# Nanobody edits against a Pseudomonas antibiotic biosynthesis monooxygenase

Target, antibiotic biosynthesis monooxygenase from Pseudomonas: MTIEQHLSCRARPGHEVATGTLLRRLAQVTRRAPGCLGCHLQAPSEATGAWRLTGLWISPEALWAASERPSPWLDELLREHCMTLRASTATLSRDARPAA

Starting nanobody, numbered sequentially along its chain: QVQLQESGGGTVQPGGSLKLSCSAAPEISSIIQAMGWFRQAPGQEREFVAGIILAVGSTYYADSVKGRFTISRDNAMNAVYLQMNSVKAEDTAVYYCAASPVGWGGVFSDEGAYWGQGTQVTVSS

Predicted starting complex, target first:
């Protein structure tokens, strides 16, 4: 059961570079975790104003195991740099067909 | 303001049962992705008991409670329950509810999660 997770972070004014640096580190660590199928970071657009991190996991068990370890970058984001933070997790269908 | 509210603690005899509840305040429910229970006995470090990934429903347990405790969630995904069966003296502790605003690593770190104030469970004959 493939899991997709999303994190959306709007940086406090003046914290855009620090936020981007920490999110890049979080993405790198996440990509190396066992069972991670991919993790990519999108910079804010003028329309969104928010960073967006998307991770894919082979199973809920892989996500849980990766989540048990402390993440000082995430802790710093929550305390110091984010004005707003939203997160979601969903299962993905394996029967979804790619466009030809 | 209280963001997580535990209830259901109390005294129970060995072999008995008890159900703990925890609800998340509306202001954090839009960002929490996982919830769980930890416990701390006097003089011990806080230890993981049980957890759930809210949207997926997958559950996880410490080895010491597997087969005896069950974590579950409500349909609105802003509350969790811990059903404690076949309790032992070693289960005596303050039980803390925790909720994480992100599903990435460090979900239940002291600095990256919301914590309740705790509810006492005492197993005594």
């Amino acid at each position: 059961m493939t899991i997709e997770q999303h994190l959306s972070c709007r940086a406090r004014p003046g914290h855009e570079v620090a936020t981007g640096t920490l999110l890049r580190r979080l993405a790198q660590v996440t990509r190396r975790a066992p069972g991670c199928l991919g993790c990519h970071l999108q910079a804010p657009s003028e329309a969104t104003g928010a960073w967006r991190l998307t991770g894919l996991w082979i199973s809920p068990e892989a996500l849980w195991a990766a989540s048990e370890r402390p993440s000082p970058w995430l802790d710093e984001l929550l305390r110091e740099h984010c004005m707003t933070l939203r997160a979601s997790t969903a299962t993905l269908s394996r029967d979804a067909r790619p466009a030809a | 303001q209280v963001q997580l509210q535990e209830s259901g603690g109390g005294t129970v005899q060995p072999g008995g049962s008890l159900k703990l509840s925890c609800s998340a305040a509306p202001e954090i429910s839009s960002i929490i992705q996982a919830m769980g229970w930890f416990r701390q006995a006097p003089g011990q470090e806080r230890e993981f008991v049980a957890g759930i990934i809210l949207a997926v429903g997958s559950t996880y347990y410490a080895d010491s409670v597997k087969g005896r405790f069950t974590i579950s969630r409500d349909n609105a995904m802003n509350a969790v329950y811990l059903q404690m069966n076949s309790v032992k003296a070693e289960d005596t502790a303050v039980y803390y509810c925790a909720a994480s605003p992100v599903g990435w690593g460090g979900v239940f770190s002291d600095e990256g999660a919301y914590w309740g104030q705790g509810t006492q469970v005492t197993v005594s004959s």

Every structure and binding effect here was computed, and none was measured.

## CDR3 and its neighbors

The first mutant, V107→K in CDR3, was predicted to bind better than the starting design and became the baseline. The start had no reliable placement on the target, whereas K107 now sat at the edge of target S67 and E68. Lysine plausibly suited that polar, acidic patch, although contact was faint.

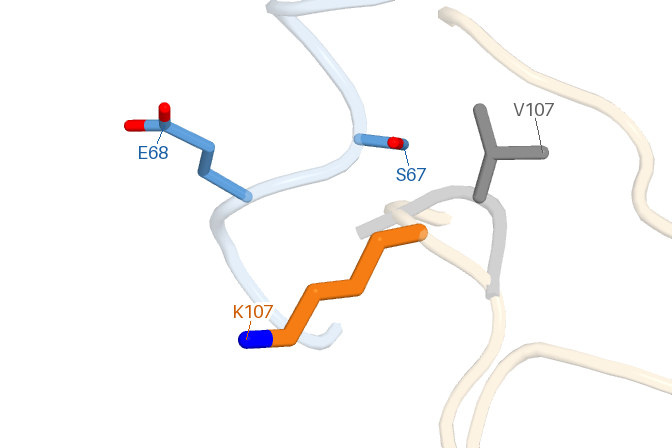
V107→K near target S67 and E68, with the old binder overlaid on the new pose (old side chain gray, new orange, target residues blue). Throughout, dashed lines are the polar contacts of just the one model drawn; a bond that most other predictions lack is treated as absent in the text.

The binder with P101→R was expected to bind more avidly than the baseline, and replaced it. Proline had rested against target L74, while arginine only grazed L78, L85 and A87. The whole binder shifted: its S30 left target residues 85–87, its Y60 reached target P60 and E61, and its G103 backbone hydrogen-bonded to target Q5. Removing a rigid proline may have let the loop resettle.

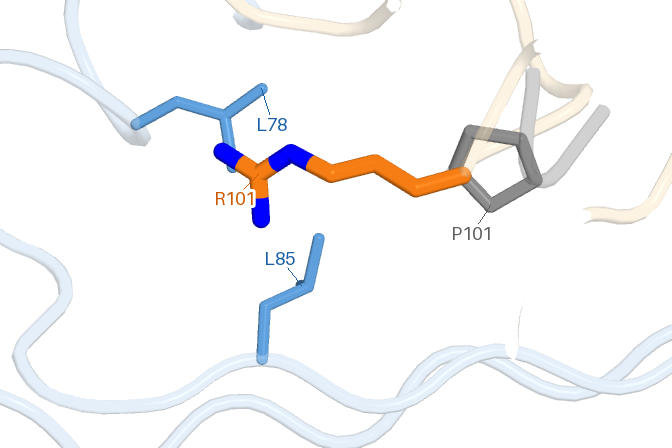
P101→R near target L78 and L85, with the old binder overlaid on the new pose.

I31→S + A55→L + E111→R was classed as affinity-reducing by the prediction and was dropped. In CDR1, neither residue at 31 held a contact. In CDR2, L55 extended alanine's contact with target T89 to A90 and T91. R111 still lay against target D75, L78 and R79, but lost glutamate's backbone hydrogen bond to D75 and replaced its salt bridge to R79 with a like-charge pairing. Repulsion was a plausible cost, but no edit was isolated.

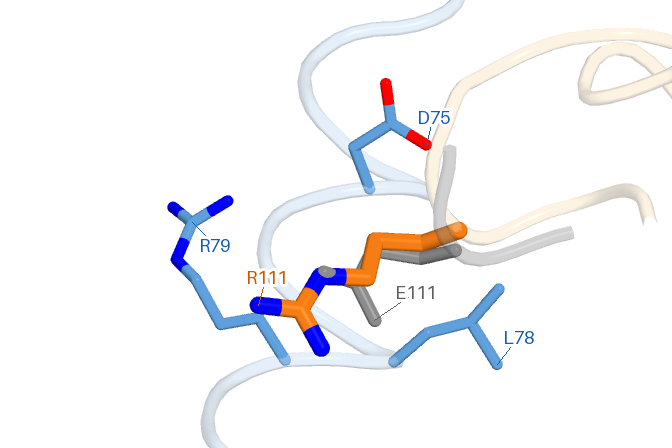
E111→R, one edit of this mutant, with target D75, L78 and R79.

## Around target W64 and S67

Following F108→M, the complex showed greatly impaired predicted binding. Phenylalanine had packed against target W64, but methionine found no lasting partner. Some contacts formed elsewhere, while the binder's Q33, V56 and Y60 each lost one. A flexible chain apparently could not replace a flat ring against tryptophan.

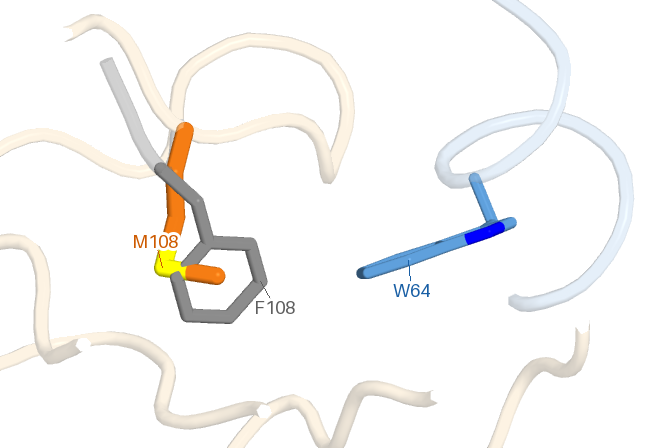
F108→M beside target W64.

Versus the baseline, G51→Q was predicted to bind far worse. This CDR2 glycine had only brushed target W64, yet with glutamine the binder had no reliable pose. There may have been no room for a long side chain.

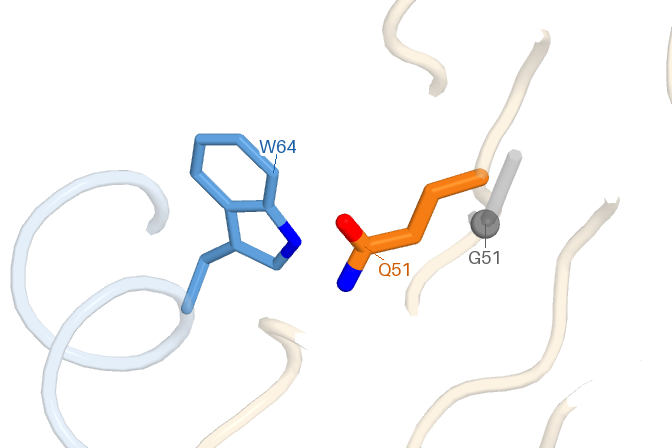
G51→Q near target W64.

The binder with G106→R was expected to bind much less avidly than the baseline. The backbone hydrogen bond to target S67 survived, but binder W104 lost its packing against target L26 and its hydrogen bond to T30. Glycine's small size or flexibility probably helped CDR3 seat that tryptophan.

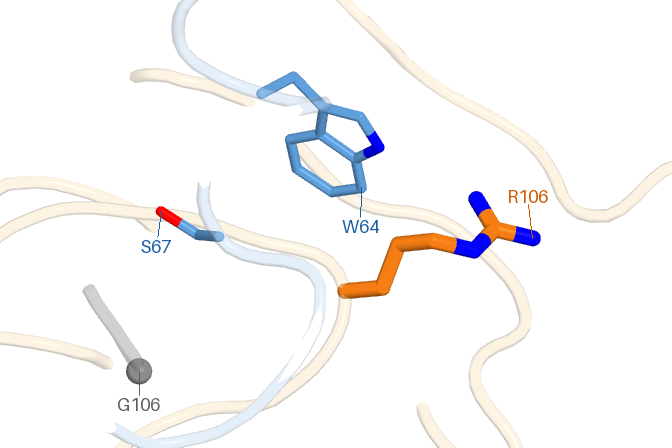
G106→R by target W64 and S67, with the old binder overlaid on the new pose.

## CDR3 along the target's strands and helices

The prediction classed V102→I + G103→L + E111→R as affinity-enhancing, making this mutant the baseline. Valine had touched target L74, whereas I102 lay against L78 and L85. L103 kept the backbone hydrogen bond to target Q5 and added packing against L63 and T89.

R111 gave up glutamate's contacts with target D75 and L78 and its salt bridge to R79, leaving like charges close together. Elsewhere, binder K107 gained a salt bridge to target E68. Added hydrophobic packing may have outweighed the losses, although this mutant alone could not apportion credit.

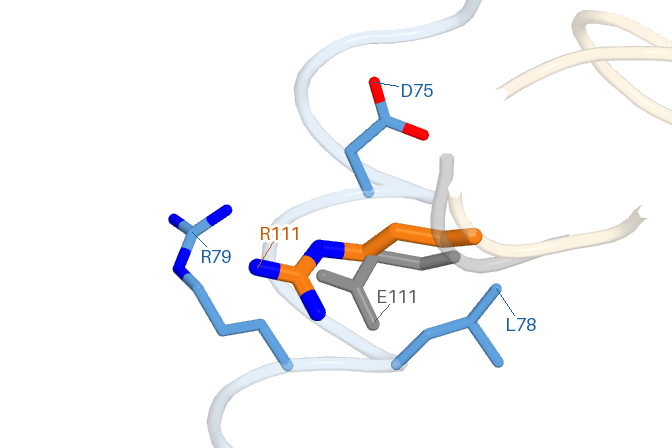
E111→R, one edit of this mutant, near target D75, L78 and R79.

## The interface rim

Following D110→E, predicted binding was essentially unchanged, and the baseline stayed. Neither acidic residue held a contact with the target, so the extra length probably had nothing to act on.

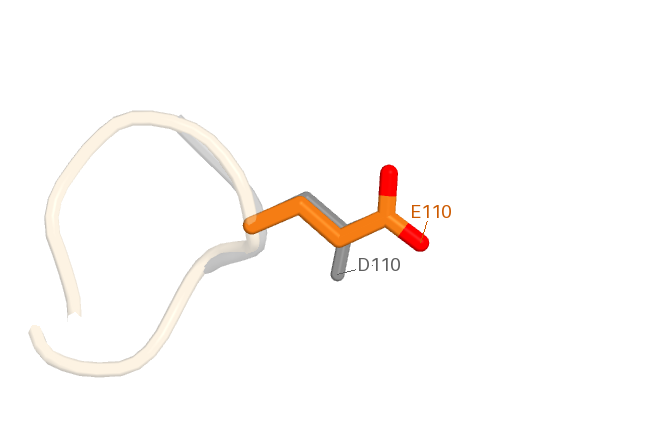
D110→E, with no target residue close enough to draw.

Versus the baseline, I31→S alone was predicted to bind about equally well and was not kept. Neither side chain engaged the target, and binder S58 left target P60 without evident cost. This made I31→S a less likely cause of the earlier triple mutant's decline.

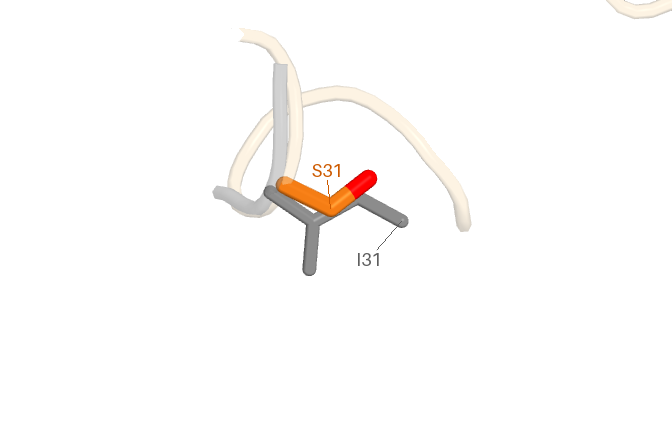
I31→S, with no target residue within drawing range.

The binder with A55→H was expected to bind about as avidly as the baseline, so alanine stayed. Both residues merely skimmed target T89, and binder V56 lost contact with target M1. The position seemed to have spare room but little for histidine to grip.

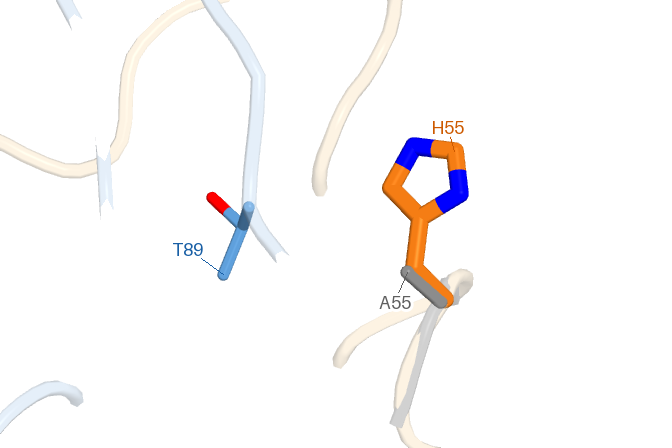
A55→H beside target T89.

## The W64–E68 helix

K107→P was classed as affinity-reducing in the prediction. Lysine had packed against target W64 and S67, hydrogen-bonded to both and formed the E68 salt bridge. Proline kept only the S67 packing, and binder V56 and S58 also lost contacts. With neither a charge nor a backbone NH, proline was ill-equipped for this polar site.

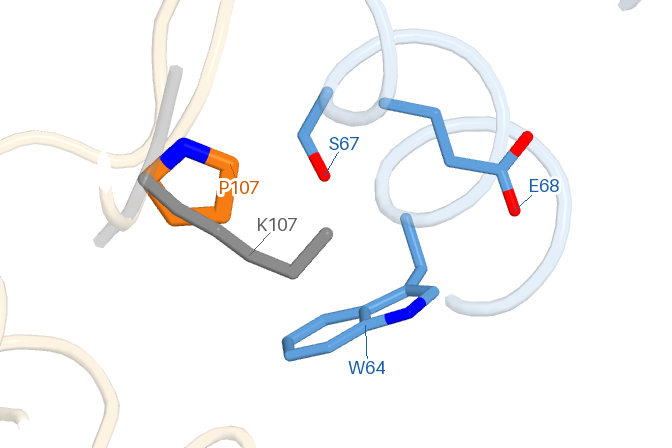
K107→P with target W64, S67 and E68.

Following I52→N, the complex showed impaired predicted binding. Both residues made only glancing contact with target W64, and binder W104 even gained contact with target G55. The contacts did not explain the decline, though isoleucine may have supported CDR2's shape.

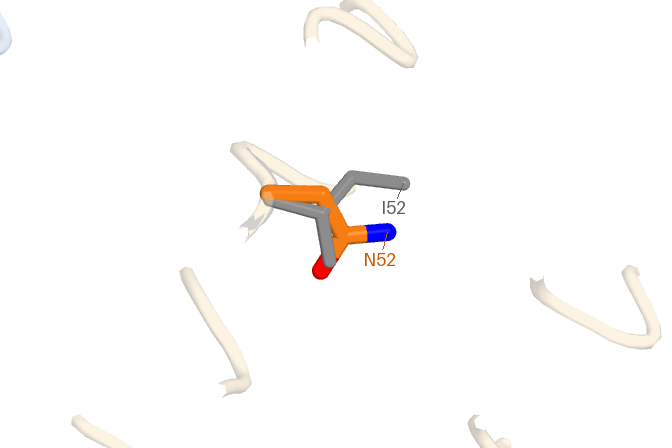
I52→N, with no target residue near enough to show.

## The hydrophobic site around target Q5

Versus the baseline, W104→Y was predicted to bind far worse. Tryptophan had nestled among target Q5, H6, L7, L26, T30 and L53 and hydrogen-bonded to T30. Tyrosine reached target W57 but lost H6 and T30, while binder V56 and S58 also shed contacts. The site seemed to need the larger indole and its ring NH.

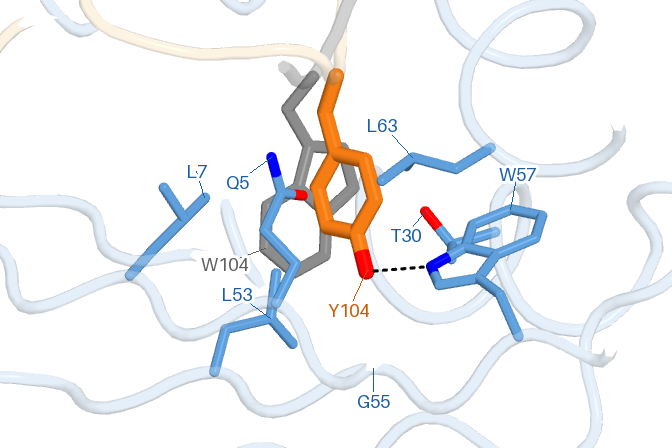
W104→Y among target Q5, L7, T30, L53 and W57.

The binder with L103→D was expected to bind much less avidly than the baseline. The backbone hydrogen bond to target Q5 remained, but packing against L63 and T89 vanished, as did binder K107's hydrogen bond to target W64. Placing a charge against a nonpolar surface was probably costly.

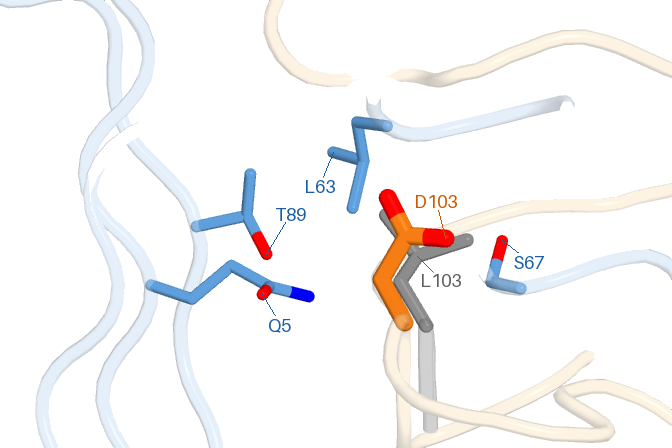
L103→D with target Q5, L63, S67 and T89.

L103→N fell into the affinity-reducing class as predicted by the model, though less severely than aspartate. Asparagine kept the bond to target Q5 and added one to T89, but lost leucine's packing, and binder I102 left target L78 and L85. Together, these mutants suggested that hydrophobic bulk at 103 was worth more than a hydrogen bond.

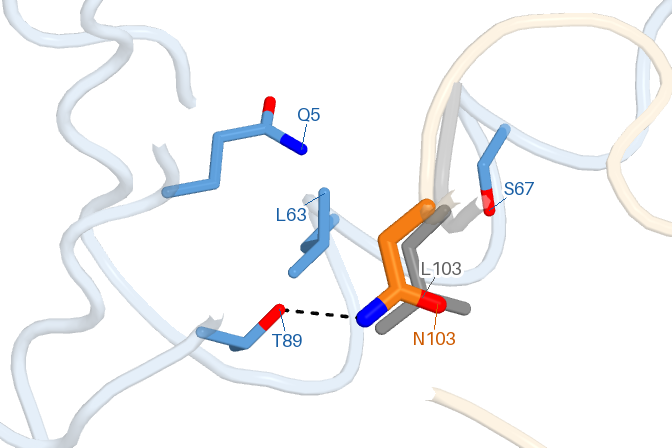
L103→N with target Q5, L63, S67 and T89.

Following the reversion I102→V, predicted binding was about the same, and isoleucine stayed. Its packing against target L78 and L85 gave way to light touches on L7, L74 and L85. Isoleucine therefore seemed to have contributed little to the earlier gain, pointing more toward L103.

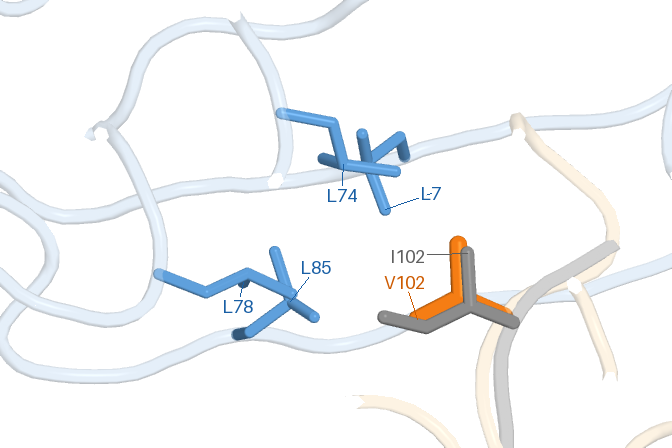
I102→V among target L7, L74, L78 and L85.

## CDR2 against target W64

Versus the baseline, I53→V was predicted to bind worse. Both residues packed against target W64. Binder S58 left target P60, but that had also happened harmlessly with I31→S, and CDR3 gained contacts with target S71 and L74. Shorter valine may have fitted less snugly, but the contacts gave no clear explanation.

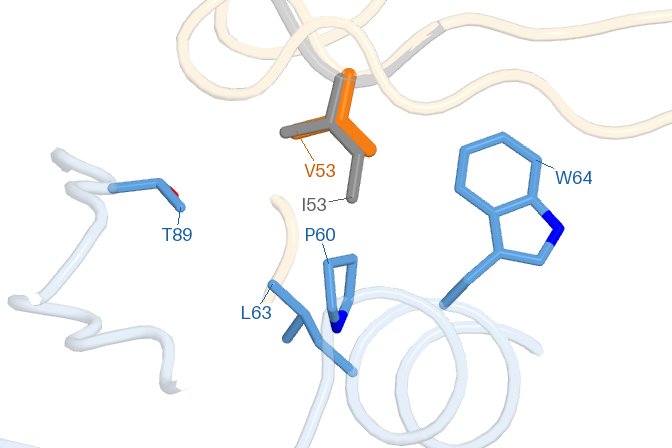
I53→V with target P60, L63, W64 and T89.

## The D75–R79 helix

The binder with R111→L was expected to bind about as avidly as the baseline and was not adopted. Leucine removed the like-charge pairing with target R79 and rested against D75, suggesting that any repulsion had cost little.

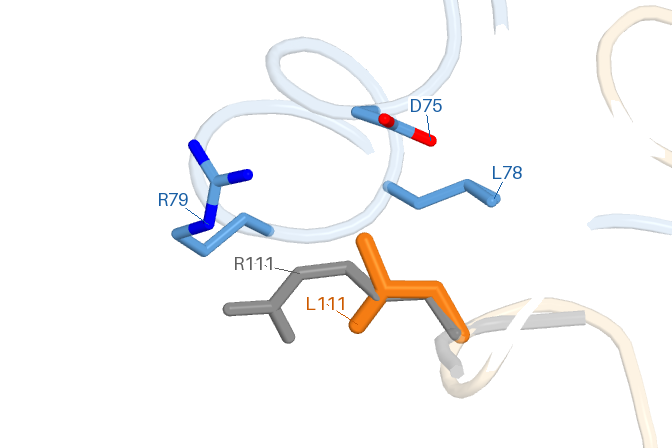
R111→L near target D75, L78 and R79.

R111→K was classed as affinity-neutral by the prediction, leaving arginine in place. Lysine lay against target D75 and L78 without arginine's close approach to R79, while binder I102 moved from target L78 and L85 to L7 and L74. Both binder positions appeared forgiving.

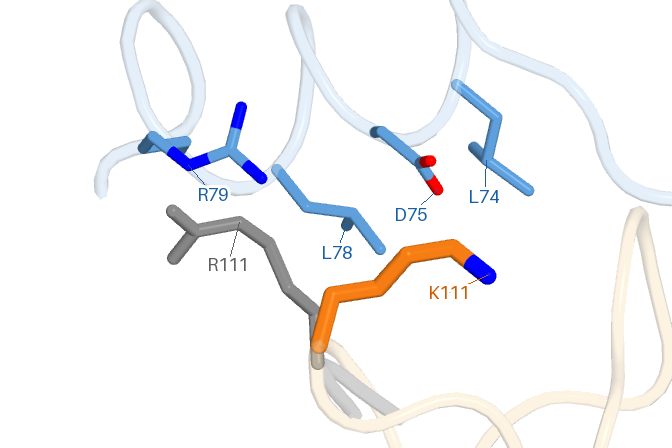
R111→K with target L74, D75, L78 and R79.

## What this target wants from a binder

The best design carried P101→R + V102→I + G103→L + V107→K + E111→R. It had a confidently modelled interface and was predicted to bind far better than the start.

Final sequence: QVQLQESGGGTVQPGGSLKLSCSAAPEISSIIQAMGWFRQAPGQEREFVAGIILAVGSTYYADSVKGRFTISRDNAMNAVYLQMNSVKAEDTAVYYCAASRILWGGKFSDRGAYWGQGTQVTVSS

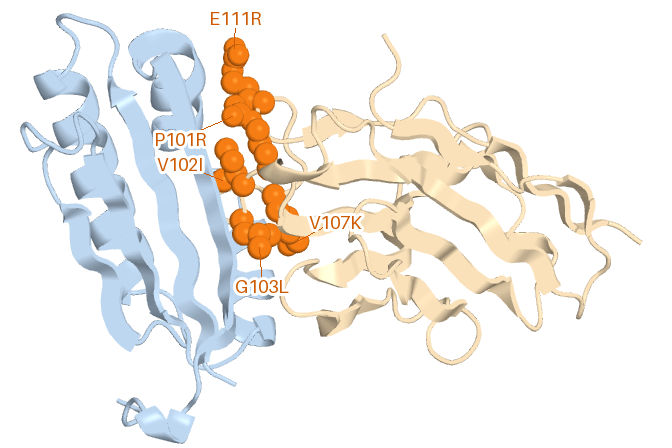
The final complex, with the target pale blue, the binder pale orange and side chains changed from the start as orange spheres.

The predictions favor an interface built on CDR3. They favor tryptophan at binder position 104 for the site lined by target L7, L26, T30 and L53, and hydrophobic leucine at 103 against target L63 and T89. Glycine suits 106, lysine at 107 complements target S67 and E68, and arginine is preferred over proline at 101, possibly through loop shape.

Target W64 is the other hub, met by binder F48, I53, Y60, K107 and F108. There the predictions favor an aromatic ring at 108, isoleucine at 52 and 53, and glycine at 51. Binder Q33 also hydrogen-bonds to target A87 and T89, and V56 covers the target's N-terminal end, though neither was varied.

Binder positions 31, 55, 102, 110 and 111 tolerated the single edits tried. The predictions argue against long side chains at 51 or 106, polar or acidic ones at 103, proline at 107, and less bulky replacements for W104 or F108.